# Substitutions in a nanobody directed at a Granulicatella capsid protein

A glutamate on a β-strand, with a lysine close by, marks the site examined here on a putative minor capsid protein from Granulicatella. Nearby lie phenylalanine rings and the nonpolar side chains of a helix. The binder was a 118-residue nanobody. All structures were computed, and every change in binding was judged from a model's assessment of the interface, with nothing measured.

Target (possibly one domain of the protein): MKNVKQLLRLIKPTLIHTVEYQEYTDQDRNHTASYKDAVSIEHCRVDVQRTYTQNSNTESESISAVLFMFNGLTKPFVPLKEKSRVIHNGKTYRIYKIVDNYEPFTNTLFSYEVELINEA

Starting nanobody: QVQLVESGGGLVQPGGSLRLSCVASGFTVGLYRMNWFRQAPGKEREFVAGVRPLTGTTYYADSVKGRFTVSRDDAKNTVYLQMNSLKPEDTGVYYCKREVDSPPFDLWGQGTQVTVSS

A model of the two together, with the target as the first chain:
């Protein structure tokens, strides 16, 4: 627990990003996917990286950013939904995968790692 | 720039000790899984030891358990590998690697040479 609290204190000044989040909604009766109105998520961190991915099949998009959200710092701190959109610095990403981080000996949710792929 | 720089390698006699450092720039080391690998001449890179993100739980290859200790200093954004009771078979270039769940974010350092010989 001390290491996690110490890490949070060190990263808090770097949580300077605000992203716009548009939650994916399930299909309506016409089977059309839609998104809710944008909600701002503040005090988070986006690490952007350009990567080339080799695949045995066809072209696949590489993961181009990781959004970090921290319980007690990011506002709001709520679970996001896969397939949802995240807009950061004018670029639109789709949420590919969300990793929940818990402390090993407690049931305390500590952070989300939200893997984003660039939406063309 | 995002990079990893290893240091602390050198020539040491069997039974000796070395401490390797991996200094990260452009990202926070505590947010990522950080692993040490090594490569002996003519062999492939092999896993040595690692530290999990956030909590800093450590794990080791069987060949180094009890002799090597990995640690992370979040204030210095650095990962260490303390190597004790060194053997000639520990000789090689030691690399620091940043790993995430999805491979596109893997990052390697340039490596530091460790030579254990009489």

Residues are numbered sequentially along each chain, without an antibody numbering scheme. At the start, the nanobody's CDR1 met target Arg45, Asp47, Phe68 and Phe70, CDR2 reached target Phe110, and CDR3 extended toward target Gln49, Lys97 and Glu115. Each mutant was made from the running best and compared with it.

## P104L

Predicted affinity increased greatly with P104L, which became the running best. Pro104 in CDR3 had only grazed target Gln49, and leucine added little beyond a brush with target Ile117, while binder Thr55 lost a contact. Such light contacts do not explain the gain; removing proline's backbone constraint may have let the loop settle better.

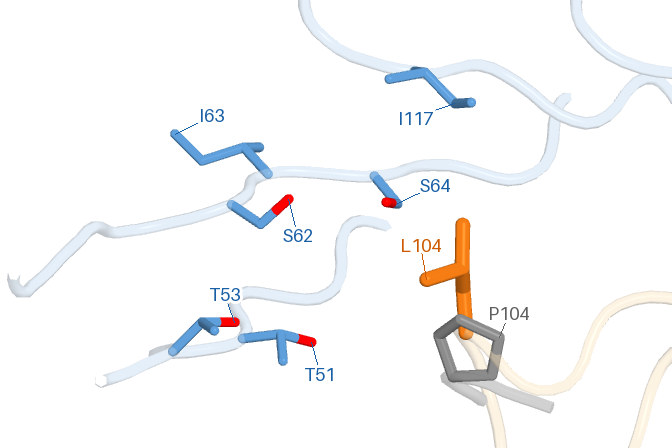
P104L near target Ser64 and Ile117, with the old side chain in gray, the new one in orange and target residues in blue. The close-ups each come from a single predicted structure, whose polar contacts are dashed; the text goes by what most predictions agree on, which may be fewer bonds.

## L31F

L31F was a poorer predicted binder and was set aside. In CDR1, phenylalanine met the same target residues as leucine had, Ile11, Phe68 and Phe70, and CDR2 even gained contacts. The contacts leave the decline unexplained, though a rigid ring may fit this hydrophobic patch less comfortably.

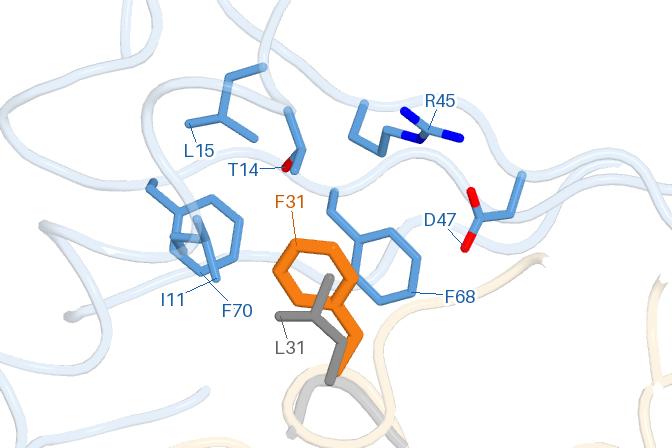
L31F among target Ile11, Phe68 and Phe70.

## L104I

With L104I, predicted affinity increased again, and isoleucine was carried forward. Where leucine had skimmed target Gln49 and Ile117, its isomer rested against target Tyr96. Moving the branch closer to the backbone probably presented a better nonpolar surface to that ring.

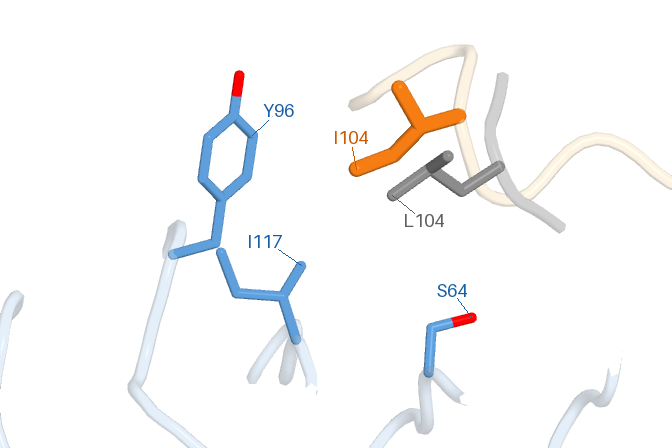
L104I beside target Ser64, Tyr96 and Ile117.

## L31F with Ile104 present

On this background, L31F caused a large decrease in predicted affinity. The ring kept leucine's partners and reached target Arg45, but in CDR3, Val100 lost its packing on target Glu115 and Ser102 its packing on target Tyr96. Extra bulk in CDR1 may have shifted the nanobody at another loop's expense. Leu31 was retained.

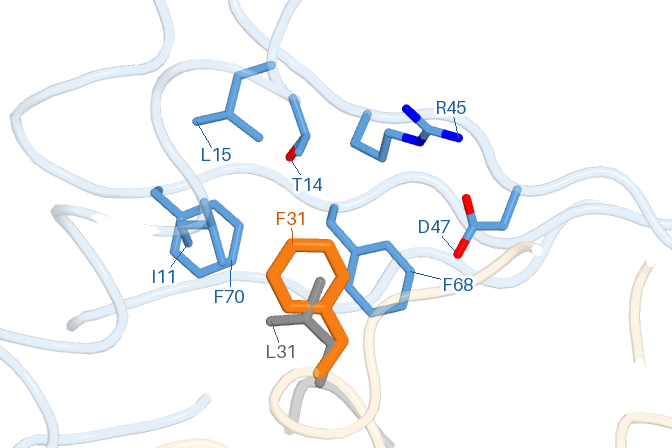
L31F with target Ile11, Arg45, Phe68 and Phe70.

## T28V + Y32F + D106E

The mutant T28V + Y32F + D106E was a far poorer predicted binder, with no reliable placement on the target. Previously, Thr28 had touched target Ile11, Asp106 had grazed target Gln49, and Tyr32 had hydrogen-bonded to target Asp47 while lying against target Phe68. Phenylalanine lacks tyrosine's hydroxyl, a plausible cost, but the three effects could not be separated.

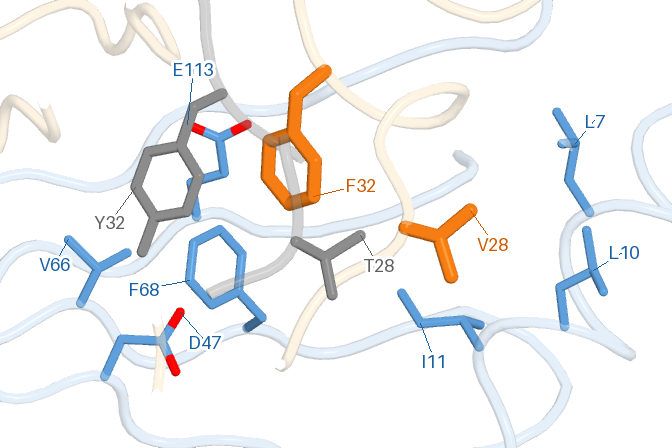
Y32F and T28V near target Ile11, Asp47 and Phe68.

## F27V + Y32I + T57I

Predicted affinity fell steeply for F27V + Y32I + T57I, and its position on the target was likewise uncertain. Phe27 had scarcely reached target Asp47, and Thr57 in CDR2 had no consistent partner. Suspicion therefore fell on the loss of Tyr32's ring and hydroxyl, although no mutant changed that residue alone.

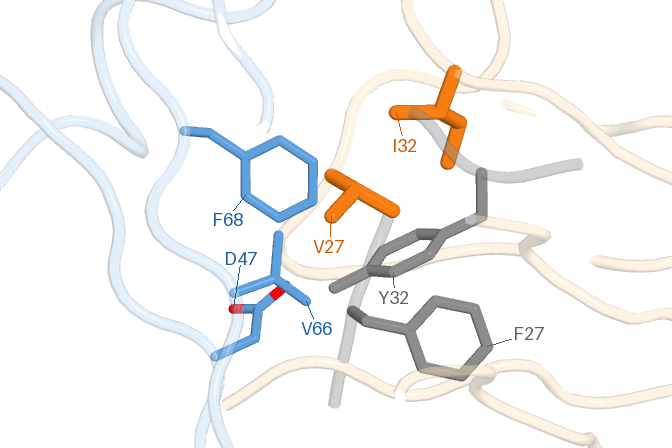
Y32I and F27V near target Asp47, Val66 and Phe68.

## G30F

G30F decreased predicted affinity and was not kept. Glycine in CDR1 had just brushed target Leu7, whereas phenylalanine covered Leu10, Ile11 and Thr14 of the target helix. Binder Leu54 gained target Ile11 but lost target Asn101, and binder Leu31 lost target Ile11. In this setting, the new packing apparently did not repay the rearrangement around it.

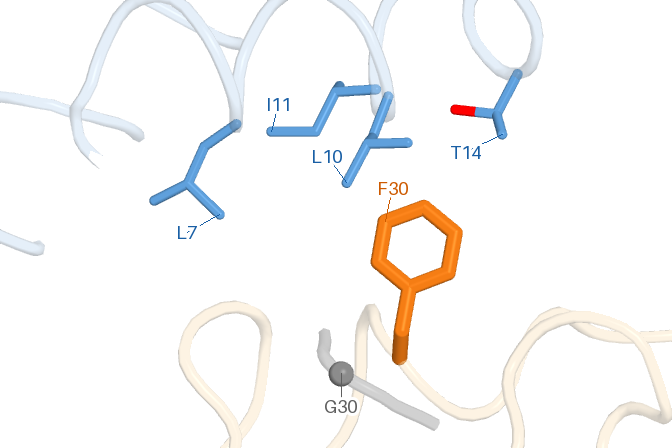
G30F against target Leu7, Leu10, Ile11 and Thr14.

## V100G

A much poorer predicted binder resulted from V100G. Valine in CDR3 had lain against target Val66 and Glu115; the mutant adopted a different pose, with the glycine backbone hydrogen-bonded to target Arg50. Glycine removes a nonpolar support and loosens the backbone, and either could have unsettled the loop.

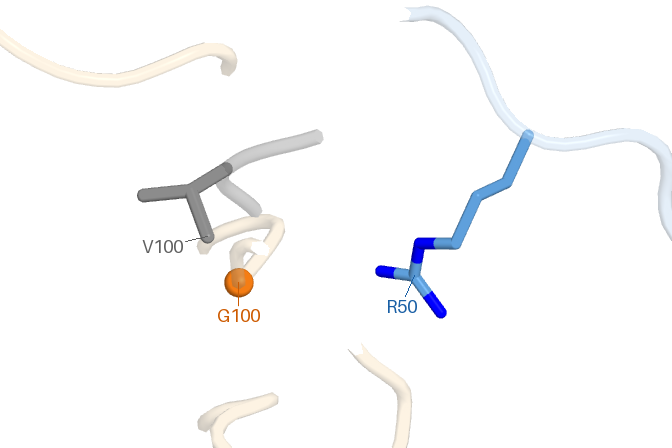
V100G near target Arg50, with the old binder laid onto the new pose.

## F27I

Predicted affinity decreased with F27I. Isoleucine made firmer contact with target Asp47 than phenylalanine had, while binder Phe105 lost target Val66. A hydrocarbon offers little to a carboxylate, so the exchange may have been a poor one.

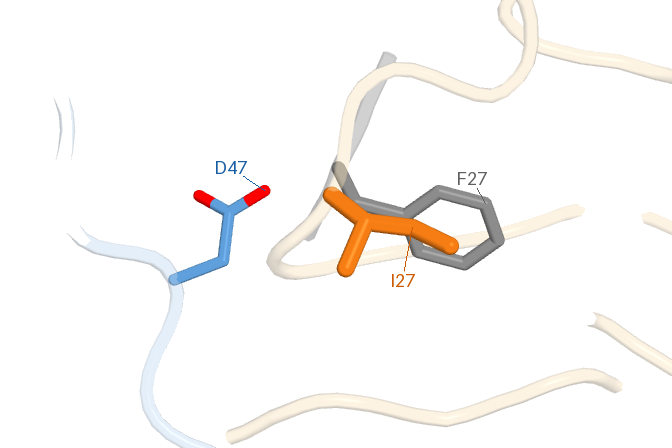
F27I beside target Asp47.

## D101F

D101F also gave a poorer predicted binder. The CDR3 residue still packed against target Lys97 and Val99 and kept its backbone hydrogen bond to target Glu115, but the salt bridge to target Lys97 was gone. Either that loss or the arrival of a nonpolar ring among charged groups could have been responsible.

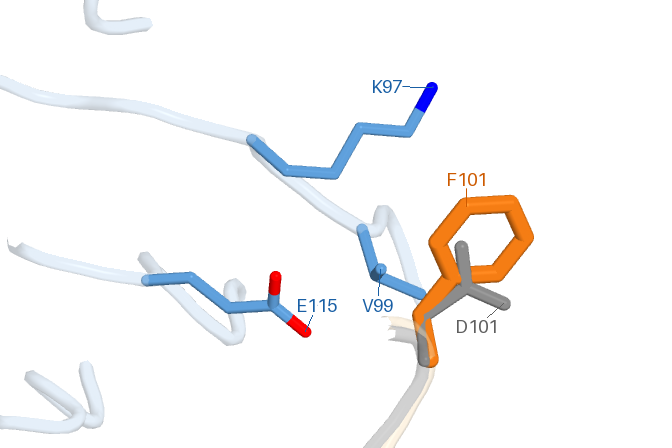
D101F with target Lys97, Val99 and Glu115.

## R98N

Predicted affinity dropped sharply with R98N. Arg98 in CDR3 had hydrogen-bonded to target Gln49, whereas asparagine found no lasting partner and the nanobody took another pose. Asparagine can also donate hydrogen bonds, but it probably lacked the necessary reach.

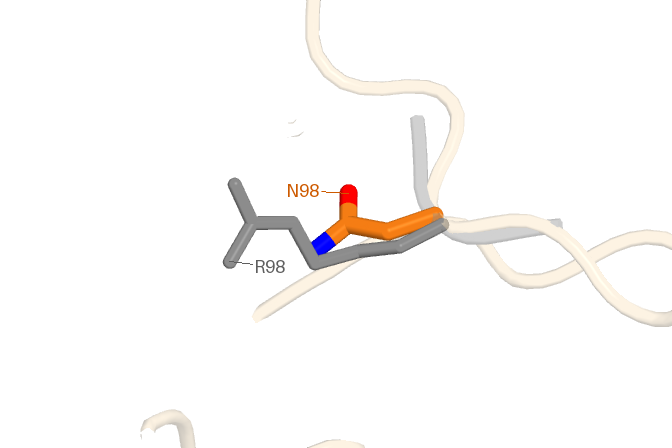
R98N with the old binder laid onto the new pose and no target residue close enough to draw.

## F27T

F27T left predicted affinity essentially unchanged and was not adopted. Threonine only brushed target Arg45 and Asp47, although binder Thr28 gained a hydrogen bond to target Arg45 and binder Leu31 packed against the same arginine. Position 27 thus appeared not to need an aromatic ring, accepting a small polar residue more readily than isoleucine.

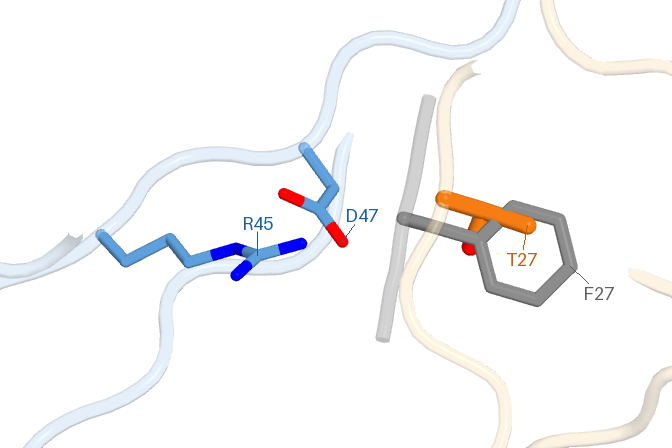
F27T near target Arg45 and Asp47.

## V100G + D101Q + S102T

Combining V100G + D101Q + S102T greatly decreased predicted affinity. Gly100 lost target Val66 and scarcely reached target Glu115. Gln101 kept the backbone hydrogen bond to that glutamate but made no salt bridge to target Lys97. Thr102 still touched target Tyr96, yet lacked serine's backbone and side-chain hydrogen bonds to target Glu115. New contacts from binder Val2 and Tyr32 did not compensate. Since V100G alone had been very costly, the share of the other substitutions remained unclear.

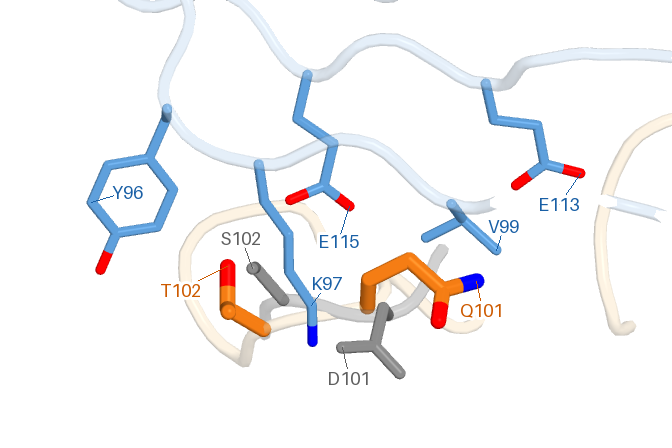
D101Q and S102T near target Tyr96, Lys97, Val99 and Glu115.

## L31F + T55N + S102I

L31F + T55N + S102I was a much poorer predicted binder and sat differently on the target. Phe31 left the hydrophobic patch for the region of target Tyr96 and Glu115, while Ile102 moved from that region to target Thr14 and Arg45. Position 55 in CDR2, formerly just touching target Val4, now met target Thr51 and hydrogen-bonded to target Thr53. These contacts reflected wholesale reorientation and said little about any one side chain.

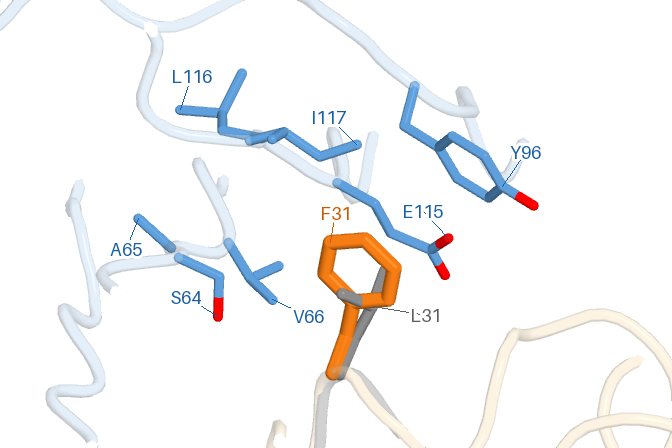
L31F near target Tyr96, Glu115 and Ile117, with the old binder laid onto the new pose.

## G26S

Predicted affinity held about level with G26S, and the running best stood. Both glycine and serine made only glancing contact with target Arg45 and Asp47, suggesting that this edge of CDR1 had room for a hydroxyl but little use for it.

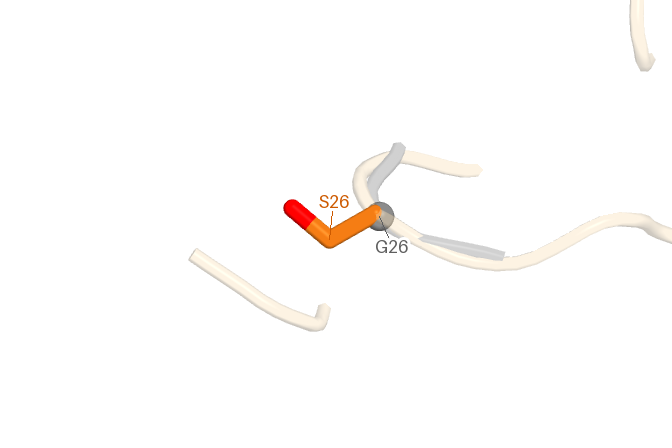
G26S, with no target residue close enough to draw.

## L31Y + T57Q + F105R

For L31Y + T57Q + F105R, predicted affinity decreased greatly and no dependable pose emerged. Thr57 had lacked a regular partner, but Leu31 had occupied the hydrophobic patch, and Phe105 in CDR3 had lain across target Ser64, Val66, Glu115 and Leu116. Enlarging the leucine and replacing the phenylalanine with a charged residue could each have disrupted packing.

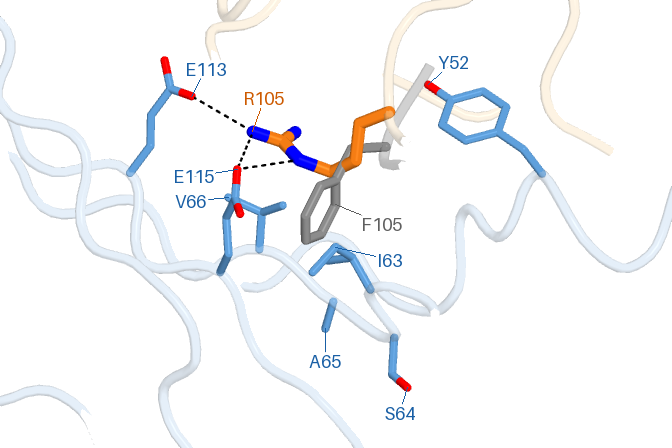
F105R near target Ser64, Val66 and Glu115.

## T28P

T28P made a far poorer predicted binder, which could not be placed with confidence. Threonine had rested against target Ile11. Proline restricts the backbone and removes its amide hydrogen, so it may have distorted CDR1.

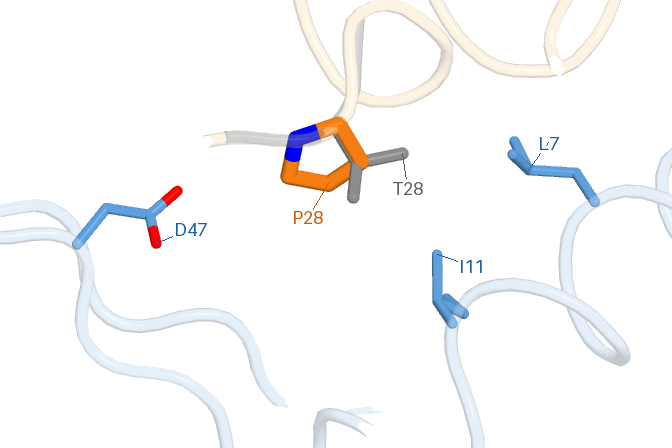
T28P near target Leu7, Ile11 and Asp47, with the mutant laid onto the earlier design's pose.

## G56R

A large decrease in predicted affinity followed G56R. Glycine in CDR2 had no steady partner, and arginine merely grazed target Asn3 and Gln6. These contacts did not account for the loss; the loop may depend on a backbone conformation that favors glycine.

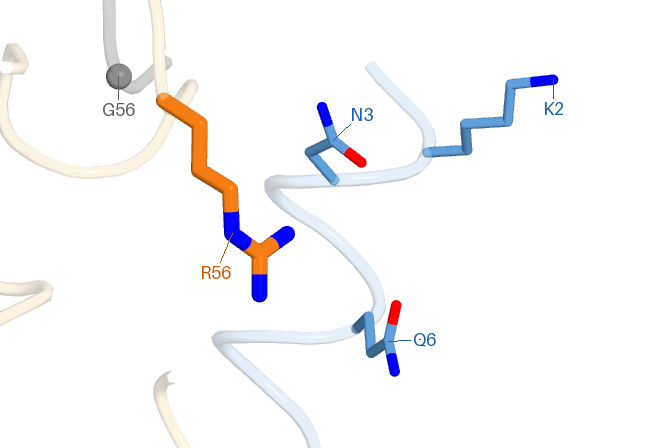
G56R near target Lys2, Asn3 and Gln6.

## T28F + G30F + D101R

Predicted affinity increased with T28F + G30F + D101R, which became the running best. Position 28 traded target Ile11 for packing on target Thr14 and Arg45, and Phe30 covered target Leu10, Ile11 and Thr14. As with G30F alone, binder Leu54 exchanged target Asn101 for Ile11, which binder Leu31 lost. Binder Thr55 also gained target Met1.

Arg101 kept the packing on target Lys97 and Val99 and the backbone hydrogen bond to target Glu115, so the salt bridge to the lysine was dispensable here. Because G30F alone had been unfavorable, the gain presumably depended on one or both accompanying substitutions, but neither was tested singly.

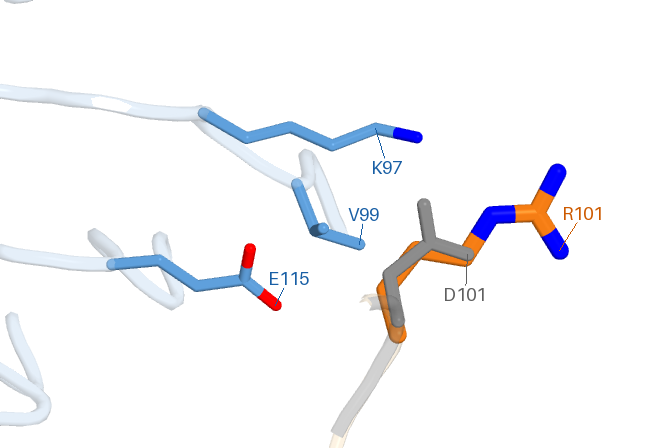
D101R with target Lys97, Val99 and Glu115.

## The resulting nanobody

The best design overall carried T28F + G30F + D101R + P104I. It was a far better predicted binder than the starting nanobody, and its interface was modelled with confidence.

Final sequence: QVQLVESGGGLVQPGGSLRLSCVASGFFVFLYRMNWFRQAPGKEREFVAGVRPLTGTTYYADSVKGRFTVSRDDAKNTVYLQMNSLKPEDTGVYYCKREVRSPIFDLWGQGTQVTVSS

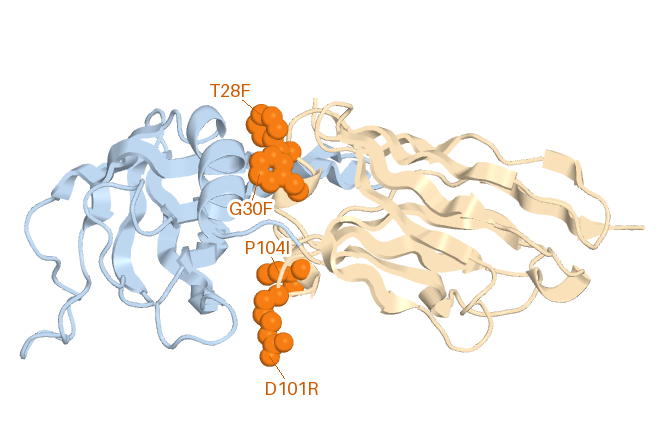
The whole final complex, with the target in pale blue, the binder in pale orange and side chains that differ from the start as orange spheres.

## What this target wants from a binder

In CDR1, the predictions favor leucine at position 31 against target Phe68 and Phe70. They also support keeping Tyr32, whose hydroxyl reaches target Asp47, though it was changed only in combinations. Phenylalanines at 28 and 30 can cover the target helix, but were favored only together and alongside Arg101. Leu54 in CDR2 adds nonpolar contact with target Ile11, Phe70 and Phe110.

In CDR3, the predictions favor the long hydrogen-bond donor Arg98 for target Gln49, the compact Val100 on target Val66, and the branched Ile104 against target Tyr96. Target Glu115 is a hub, hydrogen-bonded by the backbone of binder residues 101 and 102 and the hydroxyl of Ser102, with binder Phe105 packed alongside.

The predictions argue against aromatic residues at binder position 31, isoleucine at 27, proline at 28 or 104, arginine at 56, asparagine at 98, glycine at 100 and phenylalanine at 101. They favor side chains that fit while preserving the neighboring loops' contacts, since added contact alone was often not enough.